A nanobody against a putative Fis-like DNA-binding protein from Moraxella

We begin with a nanobody of 126 residues, modelled with all three of its CDR loops against a mostly helical surface of its target, a putative Fis-like DNA-binding protein from Moraxella.

Here is the starting design: QVQLQESGGGLVQAGGSLRLSCAASGRTTSIKFMGWYRQAPGKEREFVATIGFFGTTNYADSVKGRFTISRDNAKNTVYLQMNSLKPEDTAVYYCAAGRTPPEGTPVYDLSNVAYWGQGTQVTVSS

And here is the target, possibly one domain of the full protein: MMTPTPPIQETTPLHDEVKKAVESYLMHLNGENTTSMYEIFLHEFEKPLLVAVMKHTRNNQSKAAQMLGLNRGTLRTKLKTHGLL

Structure prediction before any mutation:
Amino acid sequence: MMTPTPPIQETTPLHDEVKKAVESYLMHLNGENTTSMYEIFLHEFEKPLLVAVMKHTRNNQSKAAQMLGLNRGTLRTKLKTHGLL
Amino acid sequence: QVQLQESGGGLVQAGGSLRLSCAASGRTTSIKFMGWYRQAPGKEREFVATIGFFGTTNYADSVKGRFTISRDNAKNTVYLQMNSLKPEDTAVYYCAAGRTPPEGTPVYDLSNVAYWGQGTQVTVSS
């Protein structure tokens, strides 16, 4: 009486979590249309990225902008939007 | 087009806890965030906490670590768990729902609020 042990995925890939979040949002719409979905997703998902990079650079905006591939003005605008500046 | 109904306010001793609820109804599909603002007598309305559909939160510095905002998307309801309450937390608490902010304006800025509830009184006695 032997059954092989199947491989087990021990982590949930980020893309699966994003898919779940998007599907939940679409169910919340209950068939209604939206024109702002892209912006809503980007604003909510970018905050943890900004928090992590700013912590890494000890709030050095120039270094954070370089790491993120953004110009400094763009980074400052995003930080203000998220209440991090 | 959106109606917000708060509940859960009241009188509590300092160090105590309260949980506020806010149910949203109507056309809620364009709402970017929901949250709580408060206004003490003689003061301007101030930001307390916000939460987006996907759970991204913001807190005022004065409440960080004591207050927790959460939401139940199926019920279109947000909650504010208020622990370790202080007399300074005494205010009328307003549920709010807001639209997409202009770039460079904080999500929680008052100019981004599109709908207000009628408010619920929280009184913290010493």
């Amino acid at each position: 009486m032997m059954t092989p042990t199947p491989p087990i995925q021990e982590t949930t890939p980020l893309h699966d979590e994003v898919k779940k979040a998007v599907e939940s949002y679409l169910m919340h719409l209950n068939g209604e249309n939206t024109t702002s979905m892209y912006e809503i997703f980007l604003h909510e998902f970018e905050k943890p990225l900004l928090v992590a990079v700013m912590k890494h650079t000890r709030n050095n905006q120039s270094k954070a902008a370089q790491m993120l591939g953004l110009n400094r003005g763009t980074l400052r605008t995003k930080l203000k939007t998220h209440g991090l500046l | 087009q959106v109606q917000l109904q708060e509940s859960g306010g009241g009188l509590v001793q300092a160090g105590g806890s309260l949980r506020l609820s806010c149910a949203a109804s109507g056309r809620t599909t364009s709402i970017k965030f929901m949250g709580w603002y408060r206004q003490a007598p003689g003061k301007e309305r101030e930001f307390v906490a916000t939460i987006g559909f996907f759970g991204t939160t913001n807190y005022a510095d004065s409440v960080k670590g004591r207050f927790t905002i959460s939401r139940d998307n199926a019920k279109n309801t947000v909650y504010l768990q208020m622990n370790s309450l202080k007399p300074e937390d005494t205010a009328v608490y307003y549920c709010a729902a807001g639209r997409t902010p202009p770039e460079g304006t904080p999500v929680y800025d008052l100019s981004n609020v599109a709908y207000w509830g009628q408010g619920t009184q929280v009184t913290v006695s010493s």

The structures and outcomes all came from computer prediction rather than measurement, and real binding may differ. Residues are numbered sequentially along each chain, not by an antibody scheme.

In the binder's CDR2, Phe53 and Phe54 lay around target Tyr25, while the backbone from Phe53 to Thr56 hydrogen-bonded to target Glu44. CDR1 reached target Leu29, Glu32, Ile40 and His43, and CDR3 ran past target Thr81. Each step made substitutions in the best design so far, which I'll call the template.

The first step combined Phe54Leu, Thr56Arg and Glu103Leu. Phe54 had nestled among target Ala21, Tyr25, Ile40, Phe41 and Glu44, Thr56 had hydrogen-bonded to target Glu44, and Glu103 had touched target Thr77. Carrying these, the nanobody was predicted to be a weaker binder than the template. It could not be placed reliably on the target. Leucine may have underfilled the hydrophobic patch, and arginine may have been too long to replace threonine's close hydrogen bonds.

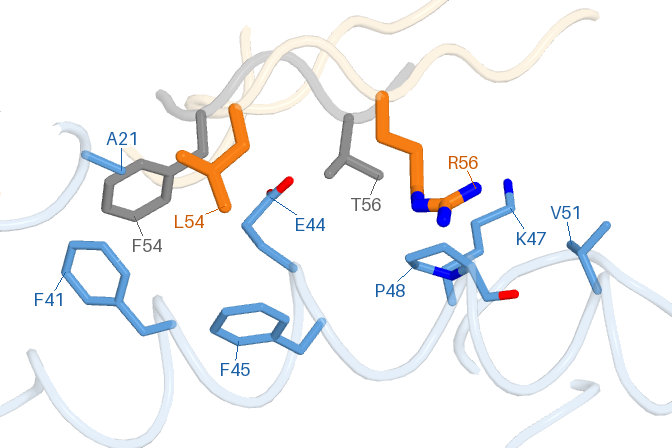
Phe54Leu and Thr56Arg near target Ala21, Phe41, Glu44 and Lys47, with old side chains gray, new ones orange and target residues blue. Each close-up shows one of several predicted models, with close polar atoms joined by dashes; only those that persist from model to model count as bonds in the text.

Next came Gly52Arg, Thr57Asn and Gly104Val. Gly52 had grazed target Glu44, while the backbones of Thr57 and Gly104 had bonded to target Lys47 and Thr81 respectively. This variant behaved in the model as a compromised binder, with no dependable pose. Bulky replacements for the glycines may have crowded the loops.

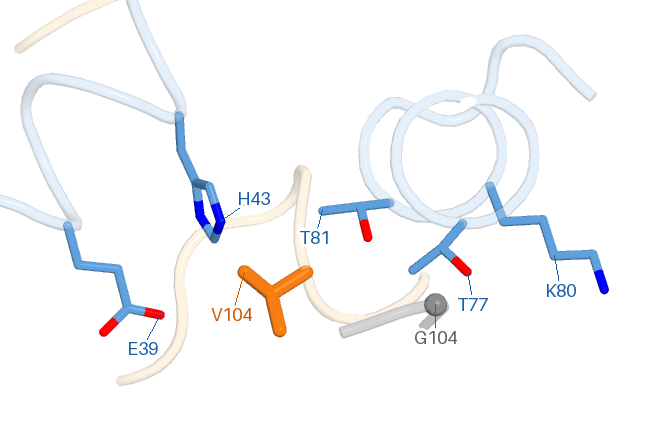
Gly104Val laid onto the template's pose, near target His43, Thr77 and Thr81.

Then we had Thr56Ser, Thr100Arg and Thr105Gly. These threonines had, in order, bonded to target Glu44, rested on target Glu39, and brushed target Lys80 and Thr81. Put simply, the changes were expected to make the binder stick less tightly. Its position became uncertain. Serine keeps a hydroxyl but lacks threonine's methyl, so lost packing was one possible cause.

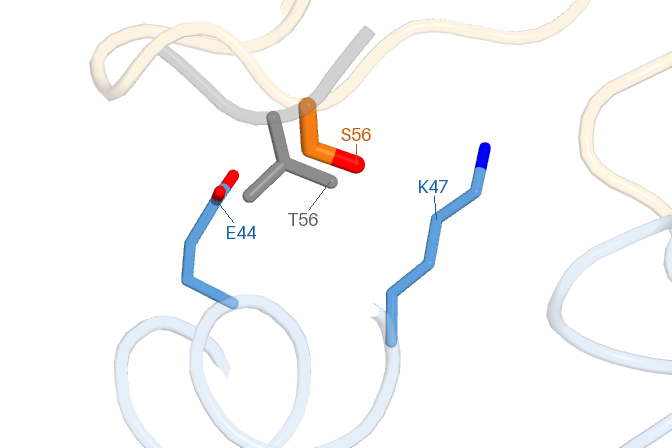
Thr56Ser beside target Glu44 and Lys47.

Pro101Asn and Gly104Tyr both fell in CDR3, where the proline had skimmed target His43 and Thr81 and the glycine backbone had bonded to that same threonine. Introduced into the binder, the pair lowered the predicted affinity. No clear binding mode emerged. Proline and glycine both shape turns, so the loop may have changed its course.

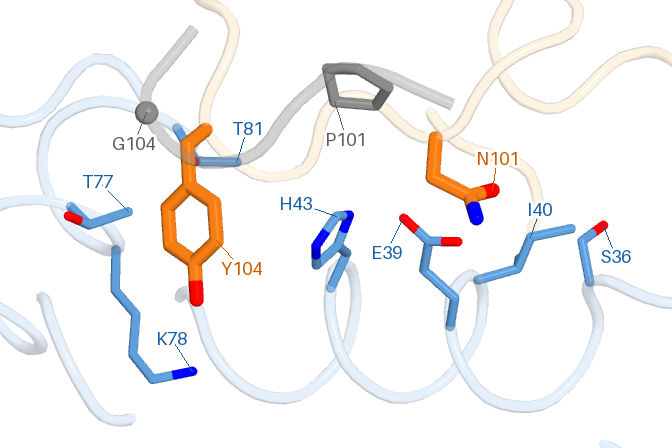
Pro101Asn and Gly104Tyr overlaid on the template's pose, near target Glu39, His43 and Thr81.

Gly52Ala added just a methyl group to a residue in faint contact with target Glu44. Carrying it, the modelled binder was probably no different in strength, and the template stayed. Ala52 settled against Glu44, but binder Lys32 lost its bond to the target's Ile40 backbone and its contact with target His43, and binder Phe53 left target Ser24. The gain and losses may have cancelled.

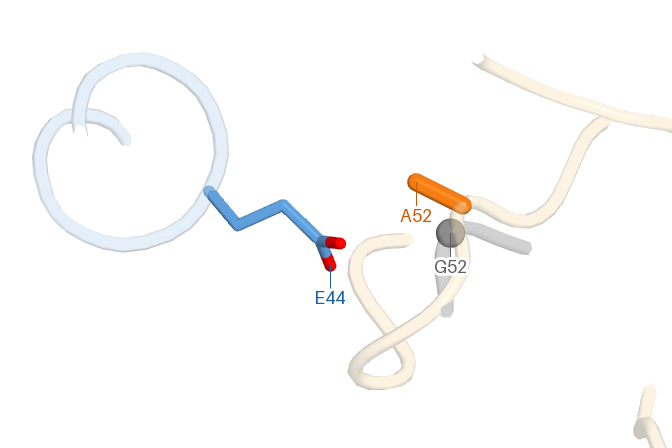
Gly52Ala beside target Glu44.

Gly104Pro replaced the glycine whose backbone bonded to target Thr81. The variant behaved, in prediction, as a binder equivalent to the template, and was not kept. Pro104 had a backbone bond to Thr81 and leaned on target Thr77 and Lys80, while binder Lys32 lost its bond to target Ile40. So glycine was not essential here, perhaps because proline also suited the turn.

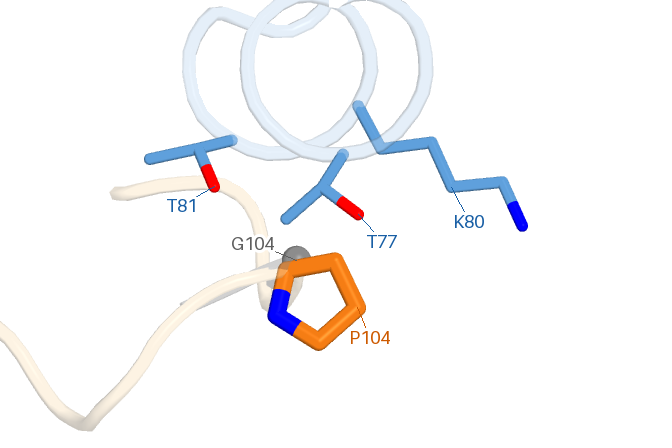
Gly104Pro with target Thr77, Lys80 and Thr81.

The next step paired Gly52Glu with Thr105Asp. The old residues had only light contacts, the glycine with target Glu44 and the threonine with target Lys80 and Thr81. Put simply, the pair loosened the binder's predicted grip. There was no trustworthy pose to inspect, but a new carboxylate beside Glu44 would plausibly have been repelled.

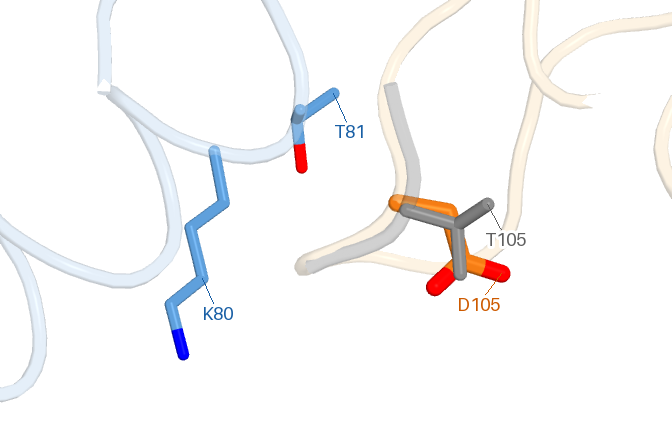
Thr105Asp near target Lys80 and Thr81.

Lys32Phe, Gly104Tyr and Pro106Thr followed. Lys32 had lain against target Ile40 and His43, bonding to the former's backbone; Gly104 had bonded to target Thr81; and Pro106 had grazed target Lys80 and Thr81. Introduced together, they compromised the computed affinity. The binder's placement was unresolved, and the new rings may have been hard to accommodate.

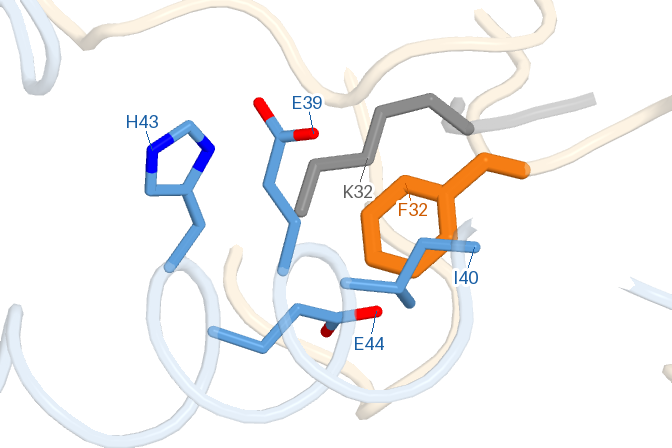
Lys32Phe laid onto the template's pose, near target Glu39, Ile40, His43 and Glu44.

Glu103Gly removed a side chain that had rested on target Thr77. Carrying it, the binder was expected to be about as strong as the template, which was retained. Gly103 made no lasting contact, and binder Lys32 again lost its bond to target Ile40. Apparently neither interaction contributed much.

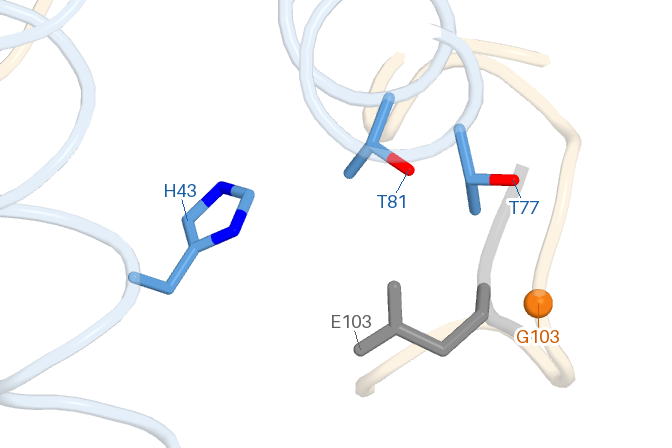
Glu103Gly with target His43, Thr77 and Thr81.

Then came Phe53Val, Phe54Gly and Gly104Lys. Phe53 had covered target Ser24, Tyr25 and His28, Phe54 had filled the neighbouring hydrophobic patch, and Gly104 had bonded to target Thr81. The variant behaved as a poorer binder in the calculation, and found no convincing position. Removing both rings probably cost much of the buried nonpolar surface, though the lysine may also have mattered.

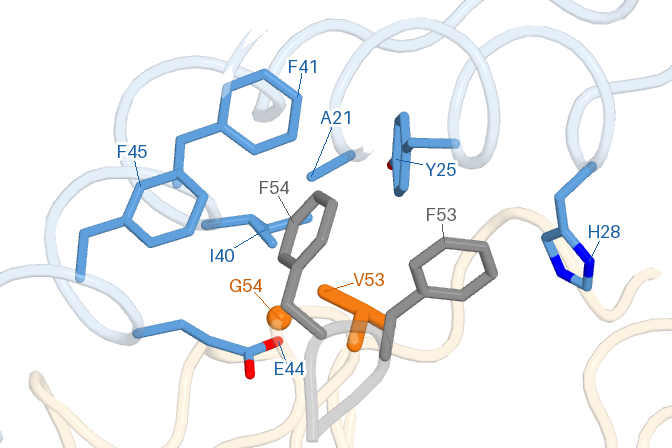
Phe54Gly and Phe53Val overlaid on the template's pose, near target Ala21, Tyr25, His28 and Phe41.

Phe53His and Thr56Tyr changed the ring beside target Tyr25 and the threonine against target Glu44 and Lys47. Put simply, the binder was predicted to stick less tightly. Its new contacts could not be read with confidence. Histidine is more polar than phenylalanine, and tyrosine holds its hydroxyl much farther out than threonine, so either might have spoiled the fit.

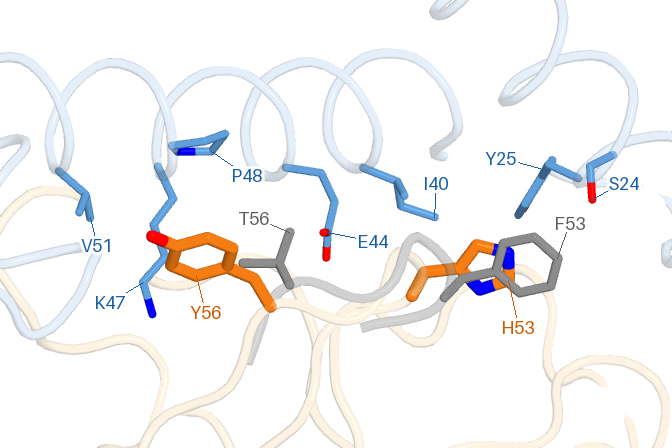
Phe53His and Thr56Tyr near target Ser24, Tyr25, Glu44 and Lys47.

Phe53Leu, Phe54Tyr and Pro106Ala altered both rings around target Tyr25, plus the proline that skimmed target Lys80 and Thr81. Introduced into the binder, they reduced the expected affinity and left its pose in doubt. Perhaps the patch around target Ile40 and Phe41 had no place for an added hydroxyl, but that substitution was not tested alone.

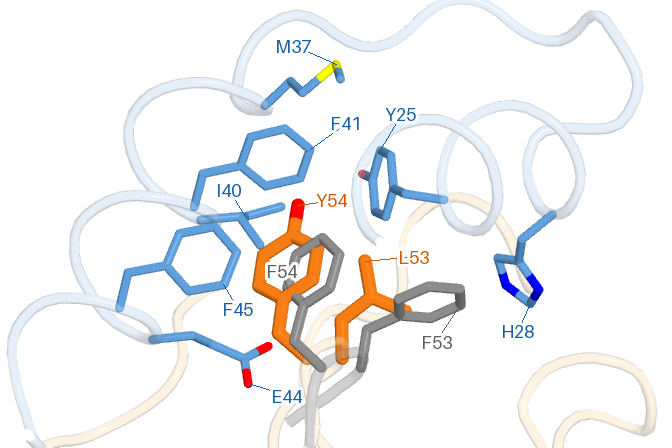
Phe54Tyr and Phe53Leu laid onto the template's pose, near target Tyr25, His28, Ile40 and Phe41.

Pro102Leu changed a residue that only just reached target Thr81. Carrying it, the binder was predicted to be no stronger or weaker, so the template stood. Leucine remained equally marginal, binder Pro101 settled onto Thr81, and binder Lys32 lost its bond to target Ile40. Position 102 probably lay too far out to matter much.

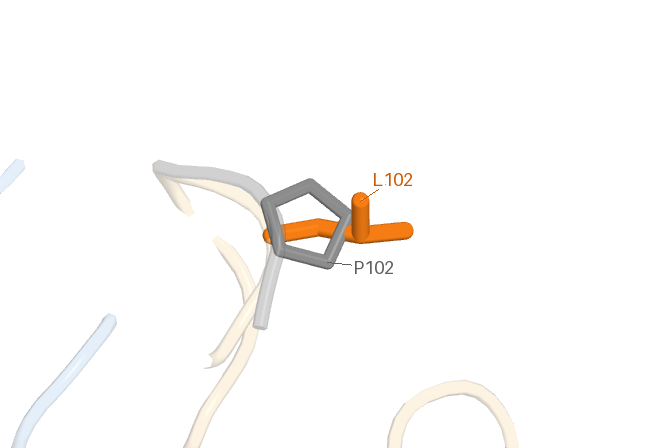
Pro102Leu, with no target residue close enough to be drawn.

Next were Phe54Leu, Asn58Phe and Tyr108Trp. Phe54 had occupied the hydrophobic patch, Asn58 had hydrogen-bonded to target Lys47, and Tyr108 had touched target Gly83. This variant behaved in the model as a compromised binder, without a reliable pose. Every variant lacking Phe54 had fared badly, which made its loss a reasonable suspect.

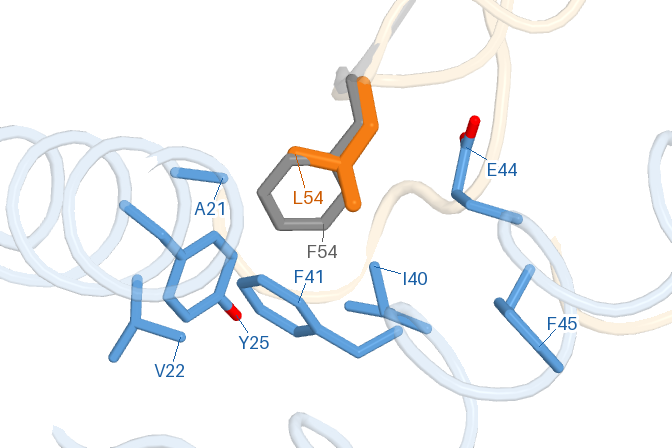
Phe54Leu among target Ala21, Tyr25, Ile40, Phe41 and Glu44.

Asn58Trp replaced that same asparagine, the partner of target Lys47. Put simply, it made the binder stick far more tightly in the prediction, and this design became the template. Trp58 lay against target His43, Lys47 and His82 and hydrogen-bonded to His82. An indole offers a broad face and an NH donor, which probably suited these histidine rings and the lysine's aliphatic stem. Binder Phe33 and Thr100 also closed onto His43. The gain came even though binder Lys32 lost its His43 contact and its bond to target Ile40, and binder Glu103 approached the like charge of target Glu46.

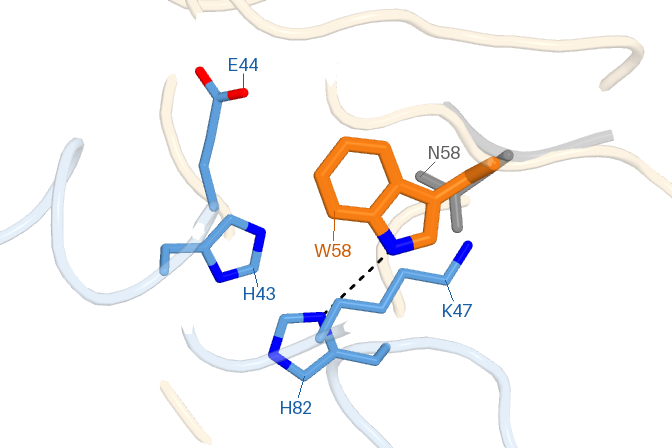
Asn58Trp with target His43, Glu44, Lys47 and His82.

On the template containing Trp58, Val107Tyr changed a residue whose backbone bonded to that of target Thr81. Introduced there, it gave a lower predicted affinity and was dropped. The backbone bond survived, and the tyrosine reached target His43. The contacts did not explain the loss, although the ring may have crowded an already occupied site.

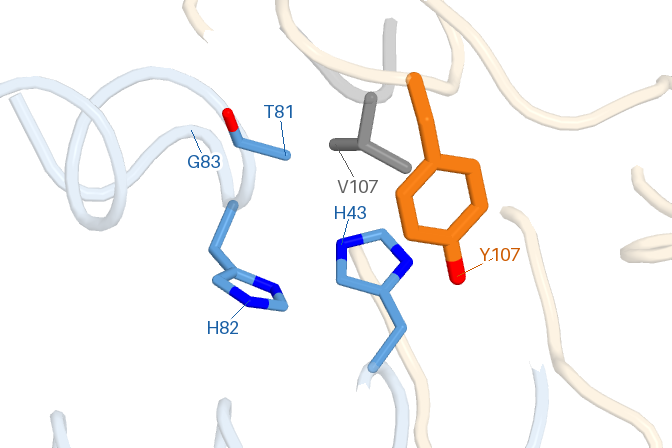
Val107Tyr near target His43, Thr81, His82 and Gly83.

Ile31Leu, Phe33Lys and Thr100Tyr came together. Ile31 had made no consistent contact, Phe33 had rested on target His43 and Glu44, and Thr100 on target Glu39 and His43. Carrying all three, the nanobody was predicted to be a stronger binder, and it became the template. Leu31 stayed off the target, while Lys33 hydrogen-bonded to His43. Tyr100 spread over target Ile40, His43 and Glu44 and bonded to Glu44, and binder Pro101 gained contact with target Thr81. A ring with a polar tip, and a positive charge near an acidic stretch, plausibly suited this helix, but the credit could not be divided.

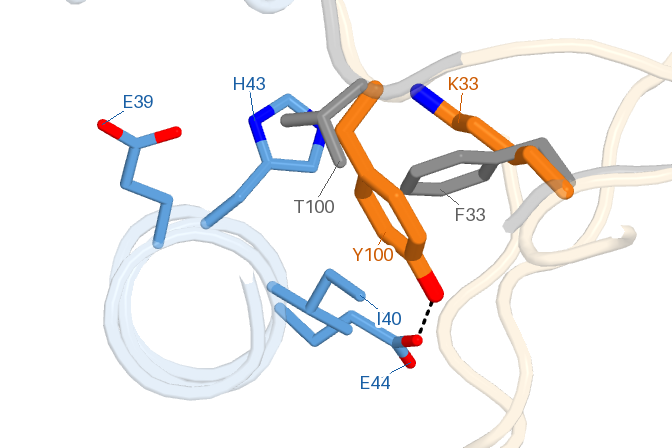
Thr100Tyr and Phe33Lys near target Glu39, Ile40, His43 and Glu44.

Lys32Glu and Gly98Gln changed residues with no stable target contact in that template. The variant behaved in the model as an improved binder and was carried forward. The binder's new Glu32 lay against target Tyr25 and hydrogen-bonded to it, while Gln98 made no steady contact. The target's own Glu32 gained a salt bridge with binder Arg27 and a hydrogen bond with binder Thr28, which also met target His28. CDR1 seemed to have settled more closely, though either substitution could have helped it do so.

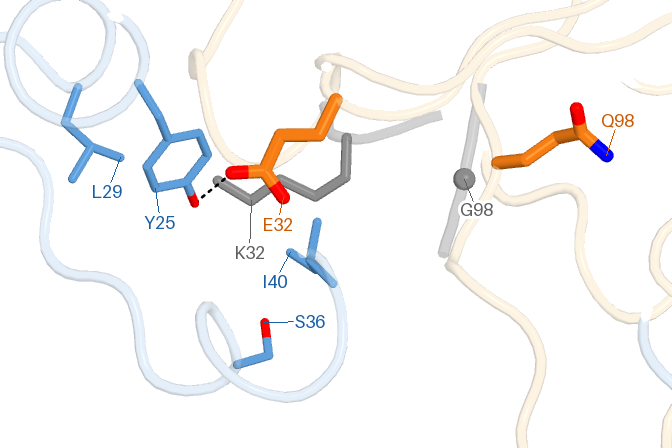
Lys32Glu and Gly98Gln with target Tyr25, Leu29, Ser36 and Ile40.

That was the best design overall, predicted to bind far better than the start. It carried Ile31Leu, Lys32Glu, Phe33Lys, Asn58Trp, Gly98Gln and Thr100Tyr.

Here is its sequence: QVQLQESGGGLVQAGGSLRLSCAASGRTTSLEKMGWYRQAPGKEREFVATIGFFGTTWYADSVKGRFTISRDNAKNTVYLQMNSLKPEDTAVYYCAAQRYPPEGTPVYDLSNVAYWGQGTQVTVSS

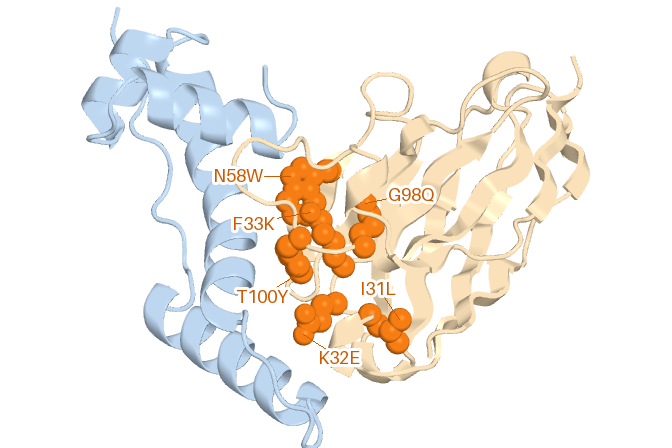
The whole final complex, with the target pale blue, the binder pale orange, and side chains that differ from the start as orange spheres.

So what does this target want? The predictions favored keeping the binder's CDR2 core: phenylalanines at 53 and 54 around target Tyr25, and Thr56 with the adjoining backbone holding target Glu44. Every variant that altered this core fared worse, though each carried several substitutions. The clearest preference was for tryptophan at binder position 58, a large ring able to hydrogen-bond, set against target His43, Lys47 and His82. Within groups of changes, the predictions also favored tyrosine at 100 reaching target Glu44, lysine at 33 for target His43, and glutamate at 32 for target Tyr25.

Farther along CDR3, the favored design kept the backbone bonds from binder positions 104 and 107 to target Thr81, and the single substitutions at 102, 103 and 104 made little difference. The predictions argued against tyrosine at 107 and, less certainly because other substitutions came with them, against long charged side chains at 52 and valine, tyrosine or lysine at 104.